# Shaping a nanobody against a helical receptor surface

An isoleucine sits on one helix of this target, about a turn from two acidic residues, offering a binder hydrocarbon and negative charge side by side. The target is a chemotaxis methyl-accepting receptor HlyB-like 4HB MCP domain-containing protein from Rhodanobacteraceae.

Target sequence: MHIEPPNTRLATYKDFAKHYLMIVLSILTALGLEAWIEHTQHAHAAATATAQIEAELRSNLADVADDARRDARQLQKLDTIRDAVIRDLKSHASDDAVRQHILALTKVDFDLHMQFPTLRHEAWDVAVANQSASWIERARMQRYSAAYANERDSVDMMREDTAILMNGTGMVDTIADLATDEVQPRQFLHVISQMRAMLDQTTQNLRALEKQLGAALPLASPDKTRAATHA

Starting nanobody: EVQLVESGGGLVQPGRSLTLSCAASGFVFLLGFMGWYRQAPGKQRELVAAIVLGEPVYADSVKGRFTISRDNAKNSIYLQMNSLRPEDTALYYCARDVREDGLFKRVWGQGTQVTVSS

Predicted starting complex, target first:
Amino acid sequence: MHIEPPNTRLATYKDFAKHYLMIVLSILTALGLEAWIEHTQHAHAAATATAQIEAELRSNLADVADDARRDARQLQKLDTIRDAVIRDLKSHASDDAVRQHILALTKVDFDLHMQFPTLRHEAWDVAVANQSASWIERARMQRYSAAYANERDSVDMMREDTAILMNGTGMVDTIADLATDEVQPRQFLHVISQMRAMLDQTTQNLRALEKQLGAALPLASPDKTRAATHA
Amino acid sequence: EVQLVESGGGLVQPGRSLTLSCAASGFVFLLGFMGWYRQAPGKQRELVAAIVLGEPVYADSVKGRFTISRDNAKNSIYLQMNSLRPEDTALYYCARDVREDGLFKRVWGQGTQVTVSS
Repeated sequence: MHIEPPNTRLATYKDFAKHYLMIVLSILTALGLEAWIEHTQHAHAAATATAQIEAELRSNLADVADDARRDARQLQKLDTIRDAVIRDLKSHASDDAVRQHILALTKVDFDLHMQFPTLRHEAWDVAVANQSASWIERARMQRYSAAYANERDSVDMMREDTAILMNGTGMVDTIADLATDEVQPRQFLHVISQMRAMLDQTTQNLRALEKQLGAALPLASPDKTRAATHA
Repeated sequence: EVQLVESGGGLVQPGRSLTLSCAASGFVFLLGFMGWYRQAPGKQRELVAAIVLGEPVYADSVKGRFTISRDNAKNSIYLQMNSLRPEDTALYYCARDVREDGLFKRVWGQGTQVTVSS
């Protein structure tokens, strides 16, 4: 058996190297394509979850802003009634005269109901449940999580505090006395003053929540920041 | 940070009385929620008594037996529990609203155990 020339052995090693290199290149190409496809899928999942979460938070922000305005309007109505009763008492009107005035003031457009926003969290729950949230940038996820926690904790607290106040003995008795035309002027003044204080605290808390929700969102109009407003 | 420290719990016979206290550290005593909750084993936490904007409110199961009060000078609230029954056995929590970053938030104590048994 003749030993082949060095060029033949080198050509054989070159042939093995070519086949090995082609196999390695094929594997690297397949791995690279797989990694690219997976990256695109995760980026799409993150973008979709982000859009849904931010849309939900913007809707919640609008509801909080609407409720803050409604509470502020109700506060002004209570102040009008409260100031009228204070003027009557300062002028030393009889209890019967003040009672009749209270009954007249409360006969039209008087409402002690407080409205609280129904804030949704389904987009957040879906993103966590289907693991799309794991592909969202961590700092953004933390801001979303804090926003949803602030929503829940703030609204639950305000709703509970208001319900507890409305079930108080003085509140319940005064509302009953109002309904039977037997309200005492001083008791009514105390109750309406408590209601105005609760509405004032609720309005302030809703405005603070509005600010916190706004801080969790990027500016609604990036084009407001991209160029001058010259058009 | 505001801390709430409960005290006054213990083992007591039915029909006897206990007074719970809750002291706040680093907290200015203002209008808002302050109150007591309880949680019996295997049950949900429930409101027992509260003061909201100066108005005391009681759960139906404790009306006439329990009295909530406050001492602004000591930054403290109290729950006087009279005519104790075995069903009052629970872990009692103090809760108060505090303002943090413009937002009112509820702060809880660690709880004090009340056990009513013969």

Every structure here, like every gain, loss or tie, is a computational estimate rather than a measurement.

That isoleucine, target Ile164, is surrounded by binder Phe33, Leu47, Val52 and Val57. Nearby, binder Arg106 forms salt bridges with target Glu160 and Asp161. Throughout, residues numbered 150 or higher are the target's; the rest belong to the nanobody, whose binding loops are CDR1, CDR2 and CDR3. Each variant is compared with the working design, the best so far.

## CDR2 and CDR3 along the helices

The p.Gly32Tyr and p.Val57Ile variant is built from the starting design, and is predicted to bind about equally well. Tyr32 rests against target Gln201, which glycine only grazes, and Ile57 reaches beyond Ile164 to Gly168. Extra contact need not bring a benefit, and neither change is kept.

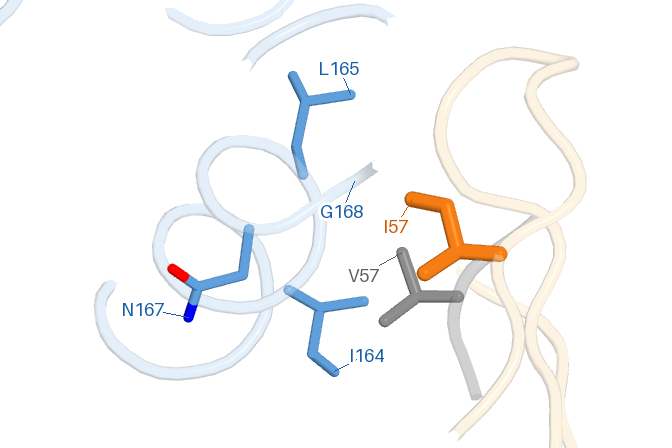
The p.Val57Ile change, with the old side chain gray, the new one orange, and target residues including Ile164 and Gly168 blue. Throughout, dashed lines are the polar contacts of just the one model drawn; a bond that most other predictions lack is treated as absent in the text.

Following p.Leu53His and p.Leu103Thr, the target is expected to be bound far more weakly. Leu53 normally covers target Ala197 and Met198, while Leu103 lies against Asn150, Ala208 and Leu209. The variant cannot be placed reliably, perhaps because polar replacements suit these largely nonpolar patches poorly.

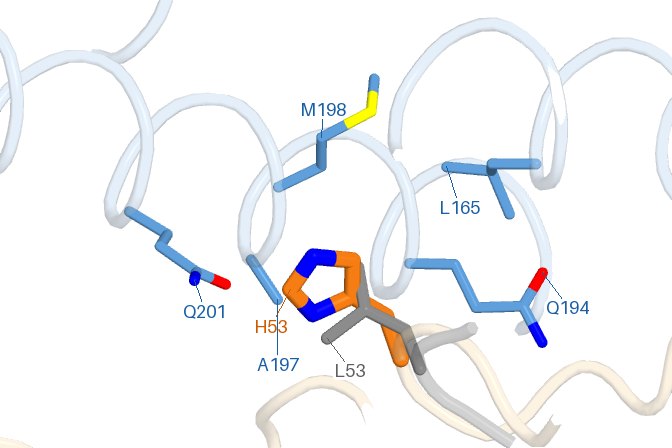
The p.Leu53His change beside target Gln194, Ala197 and Met198.

Bearing p.Val52Leu and p.Leu103His, the nanobody is predicted to bind less strongly. Leu52 keeps target Ile164 but trades Leu165 for Asp161 and Met198. His103 retains only Ala208, and binder Asp97 and Asp101 lose their contacts with Met157 and Gln212. A loosened CDR3 may outweigh the new packing.

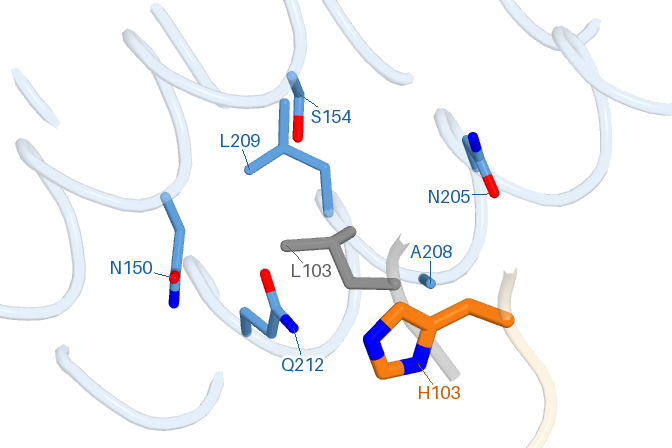
The p.Leu103His change with target Asn150, Ala208 and Leu209.

Compared with the working design, the variant carrying p.Ala50Tyr and p.Gly102Trp shows a large loss of computed affinity. Ala50 originally just brushes target Ile164, as Gly102 does Asn205 and Ala208. No dependable binding geometry emerges; one or both positions may lack room for a ring.

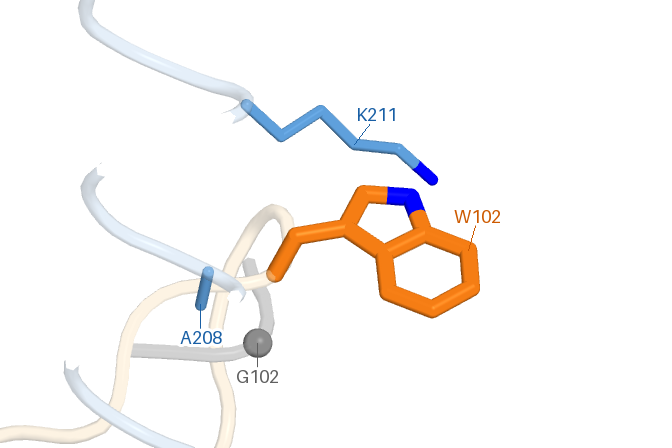
The p.Gly102Trp change near target Ala208 and Lys211.

The variant with p.Val57Leu and p.Arg106Leu is modelled as a severely compromised binder, its position on the target uncertain. Residue 57, beside target Ile164, stays hydrophobic, but Leu106 cannot form salt bridges with Glu160 and Asp161. The missing charge is the likelier cause.

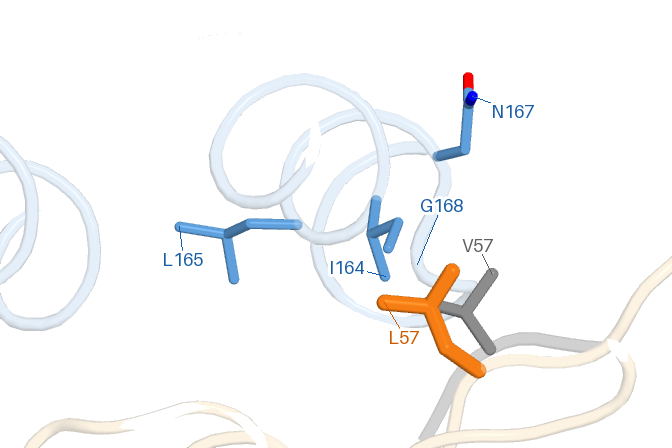
The p.Val57Leu change near target Ile164 and Gly168, with the variant overlaid on the earlier design's pose.

When p.Val57Thr and p.Leu103Phe are applied, binding is expected to weaken. Threonine, shaped like valine but polar, scarcely reaches target Ile164. Phe103 keeps Ala208 and Leu209 and exchanges Asn150 for Gln212. Despite some new packing elsewhere, binder Val52, Asp97 and Asp101 lose contacts, suggesting a shifted fit.

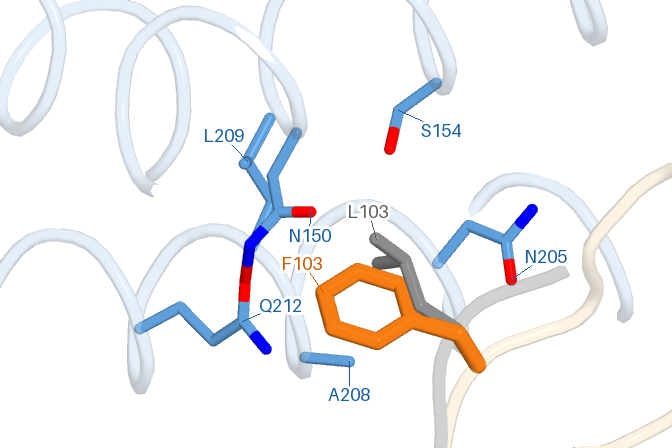
The p.Leu103Phe change with target Ala208, Leu209 and Gln212.

Built from the same design, the p.Asp101Arg and p.Lys105Trp variant is the weaker predicted binder. The backbone hydrogen bond from residue 101 to target Gln212 disappears, and Trp105, like lysine, only skims Met157. The disturbance seems to spread: Leu103 leaves Asn150 and Leu209, and Phe104 loses its backbone hydrogen bond to Asn205.

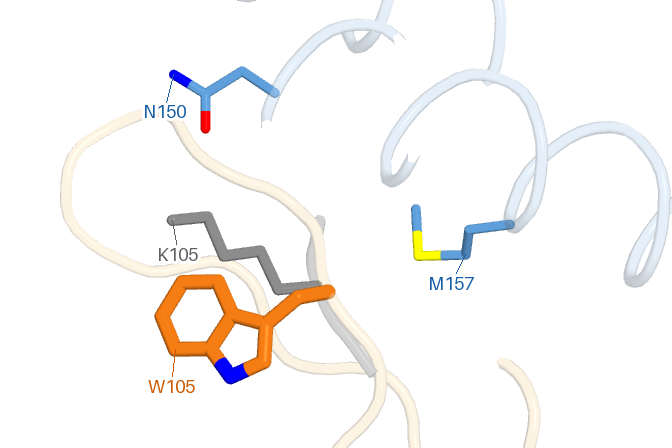
The p.Lys105Trp change near target Asn150 and Met157.

## Around target Met198 and Gln201

After p.Phe33Lys and p.Leu53His, the target is expected to be held less well. Lys33 gains a salt bridge to target Asp161 and a hydrogen bond to Gln201, but gives up Ile164. His53 keeps only Ala197, binder Val52 moves off Ile164 and Leu165, and Tyr37 loses its hydrogen bond to Glu160. New polar bonds apparently fail to repay these losses.

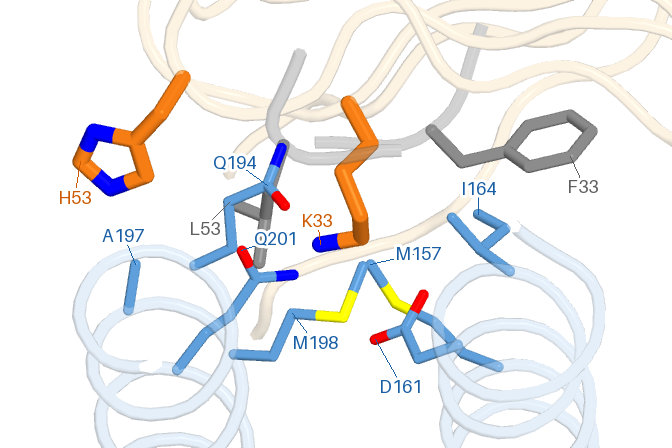
The p.Phe33Lys and p.Leu53His changes with target Asp161, Ile164, Ala197 and Gln201.

Bearing p.Leu53Phe and p.Phe104Trp, the nanobody is predicted to bind more strongly. Phe53 preserves the packing on target Ala197 and Met198 and extends to Gln201, though its backbone hydrogen bond to Gln194 is absent here. Trp104 retains Met157, Gln201 and Asn205, backbone hydrogen bond included. Larger aromatic surfaces plausibly cover these patches more fully, but neither change can be credited alone. Both enter the working design.

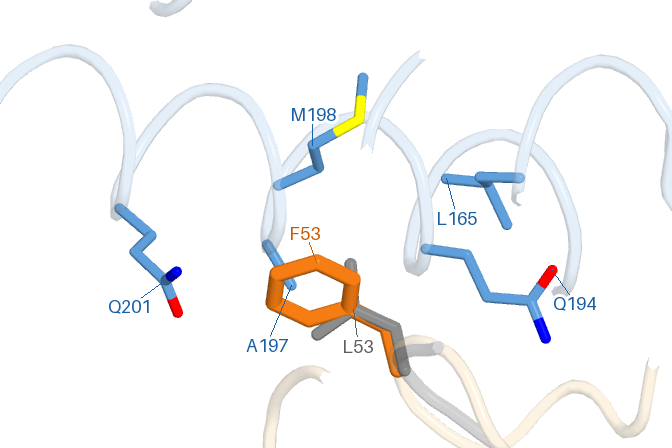
The p.Leu53Phe change beside target Ala197, Met198 and Gln201.

Against this new working design, the variant carrying p.Phe53Ser and p.Trp104Leu shows a steep drop in predicted affinity. Ser53 hardly reaches target Ala197 and Met198. Leu104 meets the same residues as tryptophan but lacks the backbone hydrogen bond to Asn205. Side-chain size appears to matter at one or both positions.

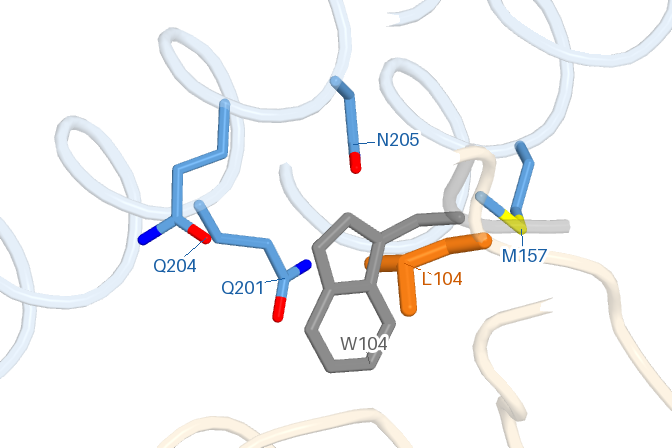
The p.Trp104Leu change with target Met157, Gln201 and Asn205.

## The target's acidic pair and Ile164

The variant with p.Glu55Ala and p.Asp97Arg is modelled as a much poorer binder, with no trustworthy placement. Binder Asp97 lies against target Met157 and close to the like-charged Asp161, so charge reversal looks attractive. Arginine may be too long there, however, and Ala55 cannot reproduce glutamate's hydrogen bonds to Gln194 and the Gly170 backbone.

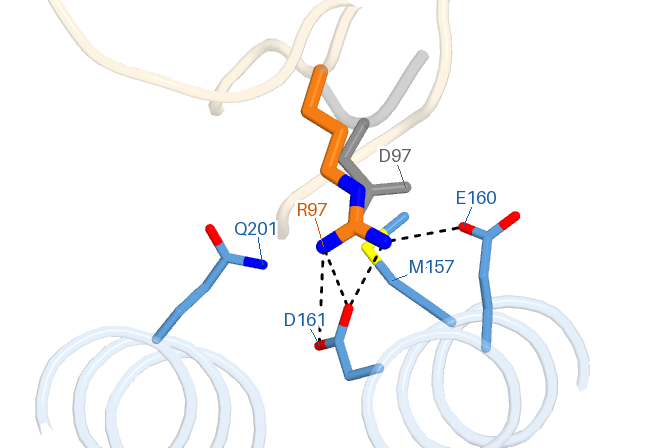
The p.Asp97Arg change near target Met157, Glu160 and Asp161.

When p.Asp97Met and p.Arg106Phe are applied, binding is predicted to weaken sharply, and the complex becomes ill defined. Methionine removes the negative charge near target Asp161, but phenylalanine forfeits the salt bridges to the acidic pair. Any relief from repulsion is probably small beside that loss.

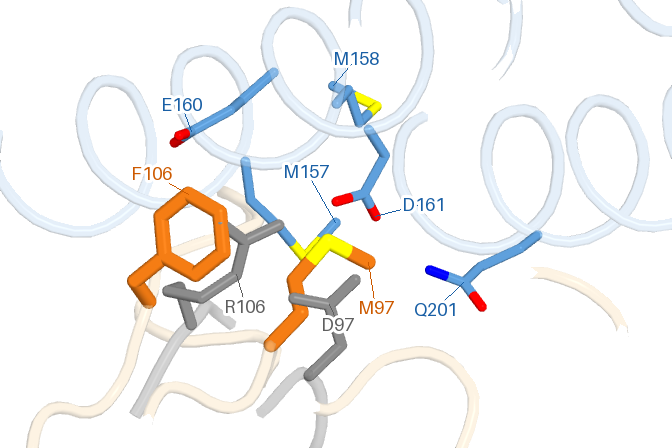
The p.Asp97Met and p.Arg106Phe changes near target Met157, Glu160 and Asp161, overlaid on the earlier design's pose.

The p.Val57Ile and p.Arg99Gln variant is predicted to be neither clearly stronger nor weaker than the working design. Ile57 again adds target Gly168, while Gln99 loses arginine's hydrogen bond to Gln204. The effects may be small or may cancel, and neither change is retained.

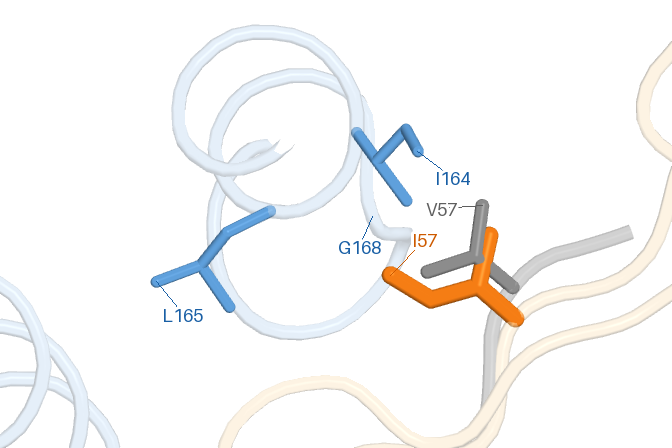
The p.Val57Ile change beside target Ile164, Leu165 and Gly168.

Following p.Phe53Ile and p.Arg106Thr, the target is expected to be bound far less well, and no convincing arrangement is found. Isoleucine removes the ring that covers target Ala197, Met198 and Gln201, while short, neutral threonine cannot replace the salt bridges. Either loss could contribute.

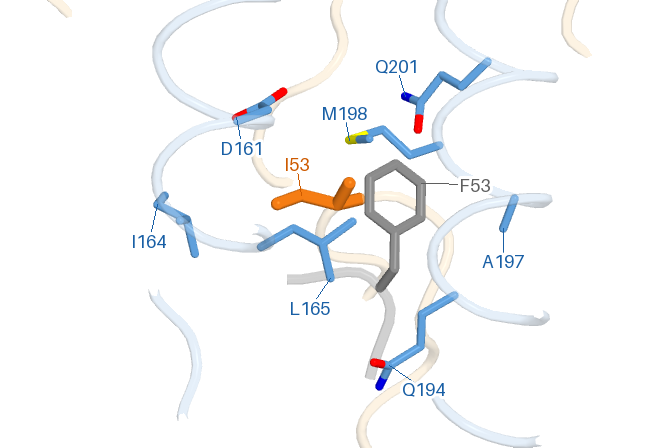
The p.Phe53Ile change with target Ala197, Met198 and Gln201.

Bearing p.Val52Ile and p.Lys105Arg, the nanobody is predicted to bind more tightly. Ile52 keeps target Ile164 and Leu165 and adds Asp161, whereas the earlier Leu52 lets go of Leu165. Arg105, like lysine, only grazes Met157. The contacts point to isoleucine, which adds a carbon while preserving valine's branching, but no variant isolates it. Both changes are carried forward.

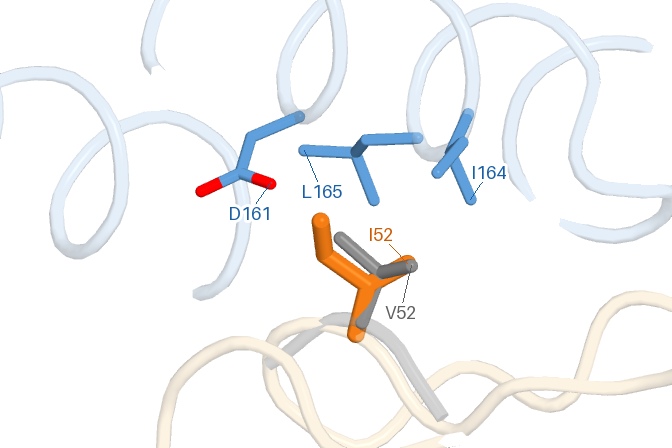
The p.Val52Ile change beside target Asp161, Ile164 and Leu165.

Relative to this updated design, the variant carrying p.Gly54Ile and p.Arg106Tyr shows a large loss of computed affinity and cannot be positioned with confidence. Gly54 makes only glancing contact with target Gln194, but may allow a turn that isoleucine resists. Tyr106 offers Glu160 and Asp161 no positive charge.

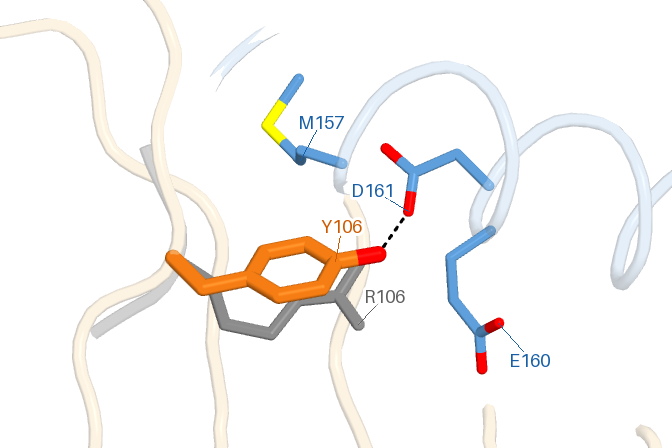
The p.Arg106Tyr change near target Met157, Glu160 and Asp161.

The variant with p.Phe33Arg and p.Asp101Leu is modelled as a greatly weakened binder, without a reliable orientation. In the working design Asp101 only brushes target Gln212, while Phe33 rests on Ile164. Replacing that ring with a charge is the more obvious suspect, though Asp101 might help shape CDR3.

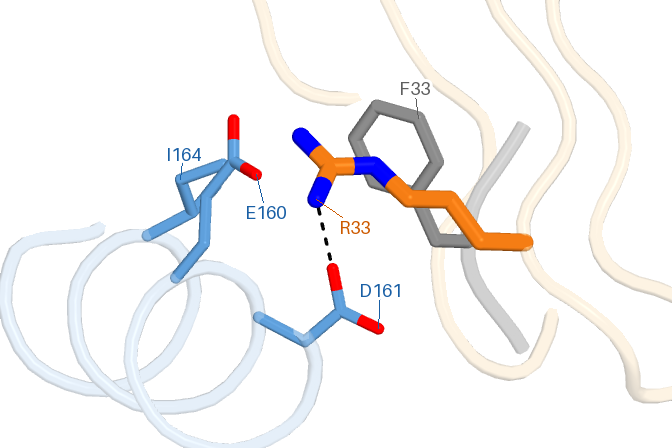
The p.Phe33Arg change with target Glu160, Asp161 and Ile164.

## The whole interface

The best design combines p.Val52Ile, p.Leu53Phe, p.Phe104Trp and p.Lys105Arg. It is predicted to bind far better than the starting nanobody, with moderate confidence in the modelled interface.

Final sequence: EVQLVESGGGLVQPGRSLTLSCAASGFVFLLGFMGWYRQAPGKQRELVAAIIFGEPVYADSVKGRFTISRDNAKNSIYLQMNSLRPEDTALYYCARDVREDGLWRRVWGQGTQVTVSS

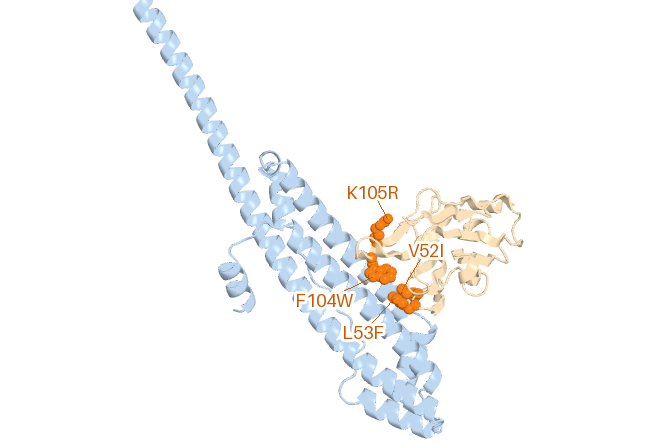
The final complex, with the target pale blue, the binder pale orange and side chains that differ from the start as orange spheres.

The predictions favor hydrophobic cover around target Ile164, supplied by binder Phe33, Leu47, Ile52 and valine or isoleucine at 57. They favor aromatic rings at 53, over Ala197 and Met198, and at 104, against Met157, Gln201 and Asn205, with leucine at 103 beside Ala208 and Leu209. Arg106 supplies the positive charge for Glu160 and Asp161, while Tyr37 and Glu55 add hydrogen bonds.

Because the changes come in pairs, the cautions are inferences. The predictions disfavor positive charge at 33, small or polar residues at 53, bulk at 50, 54 or 102, and replacement of Asp97, Asp101 or Leu103. Most consistently, they favor keeping Arg106: every variant without it is predicted to bind far worse.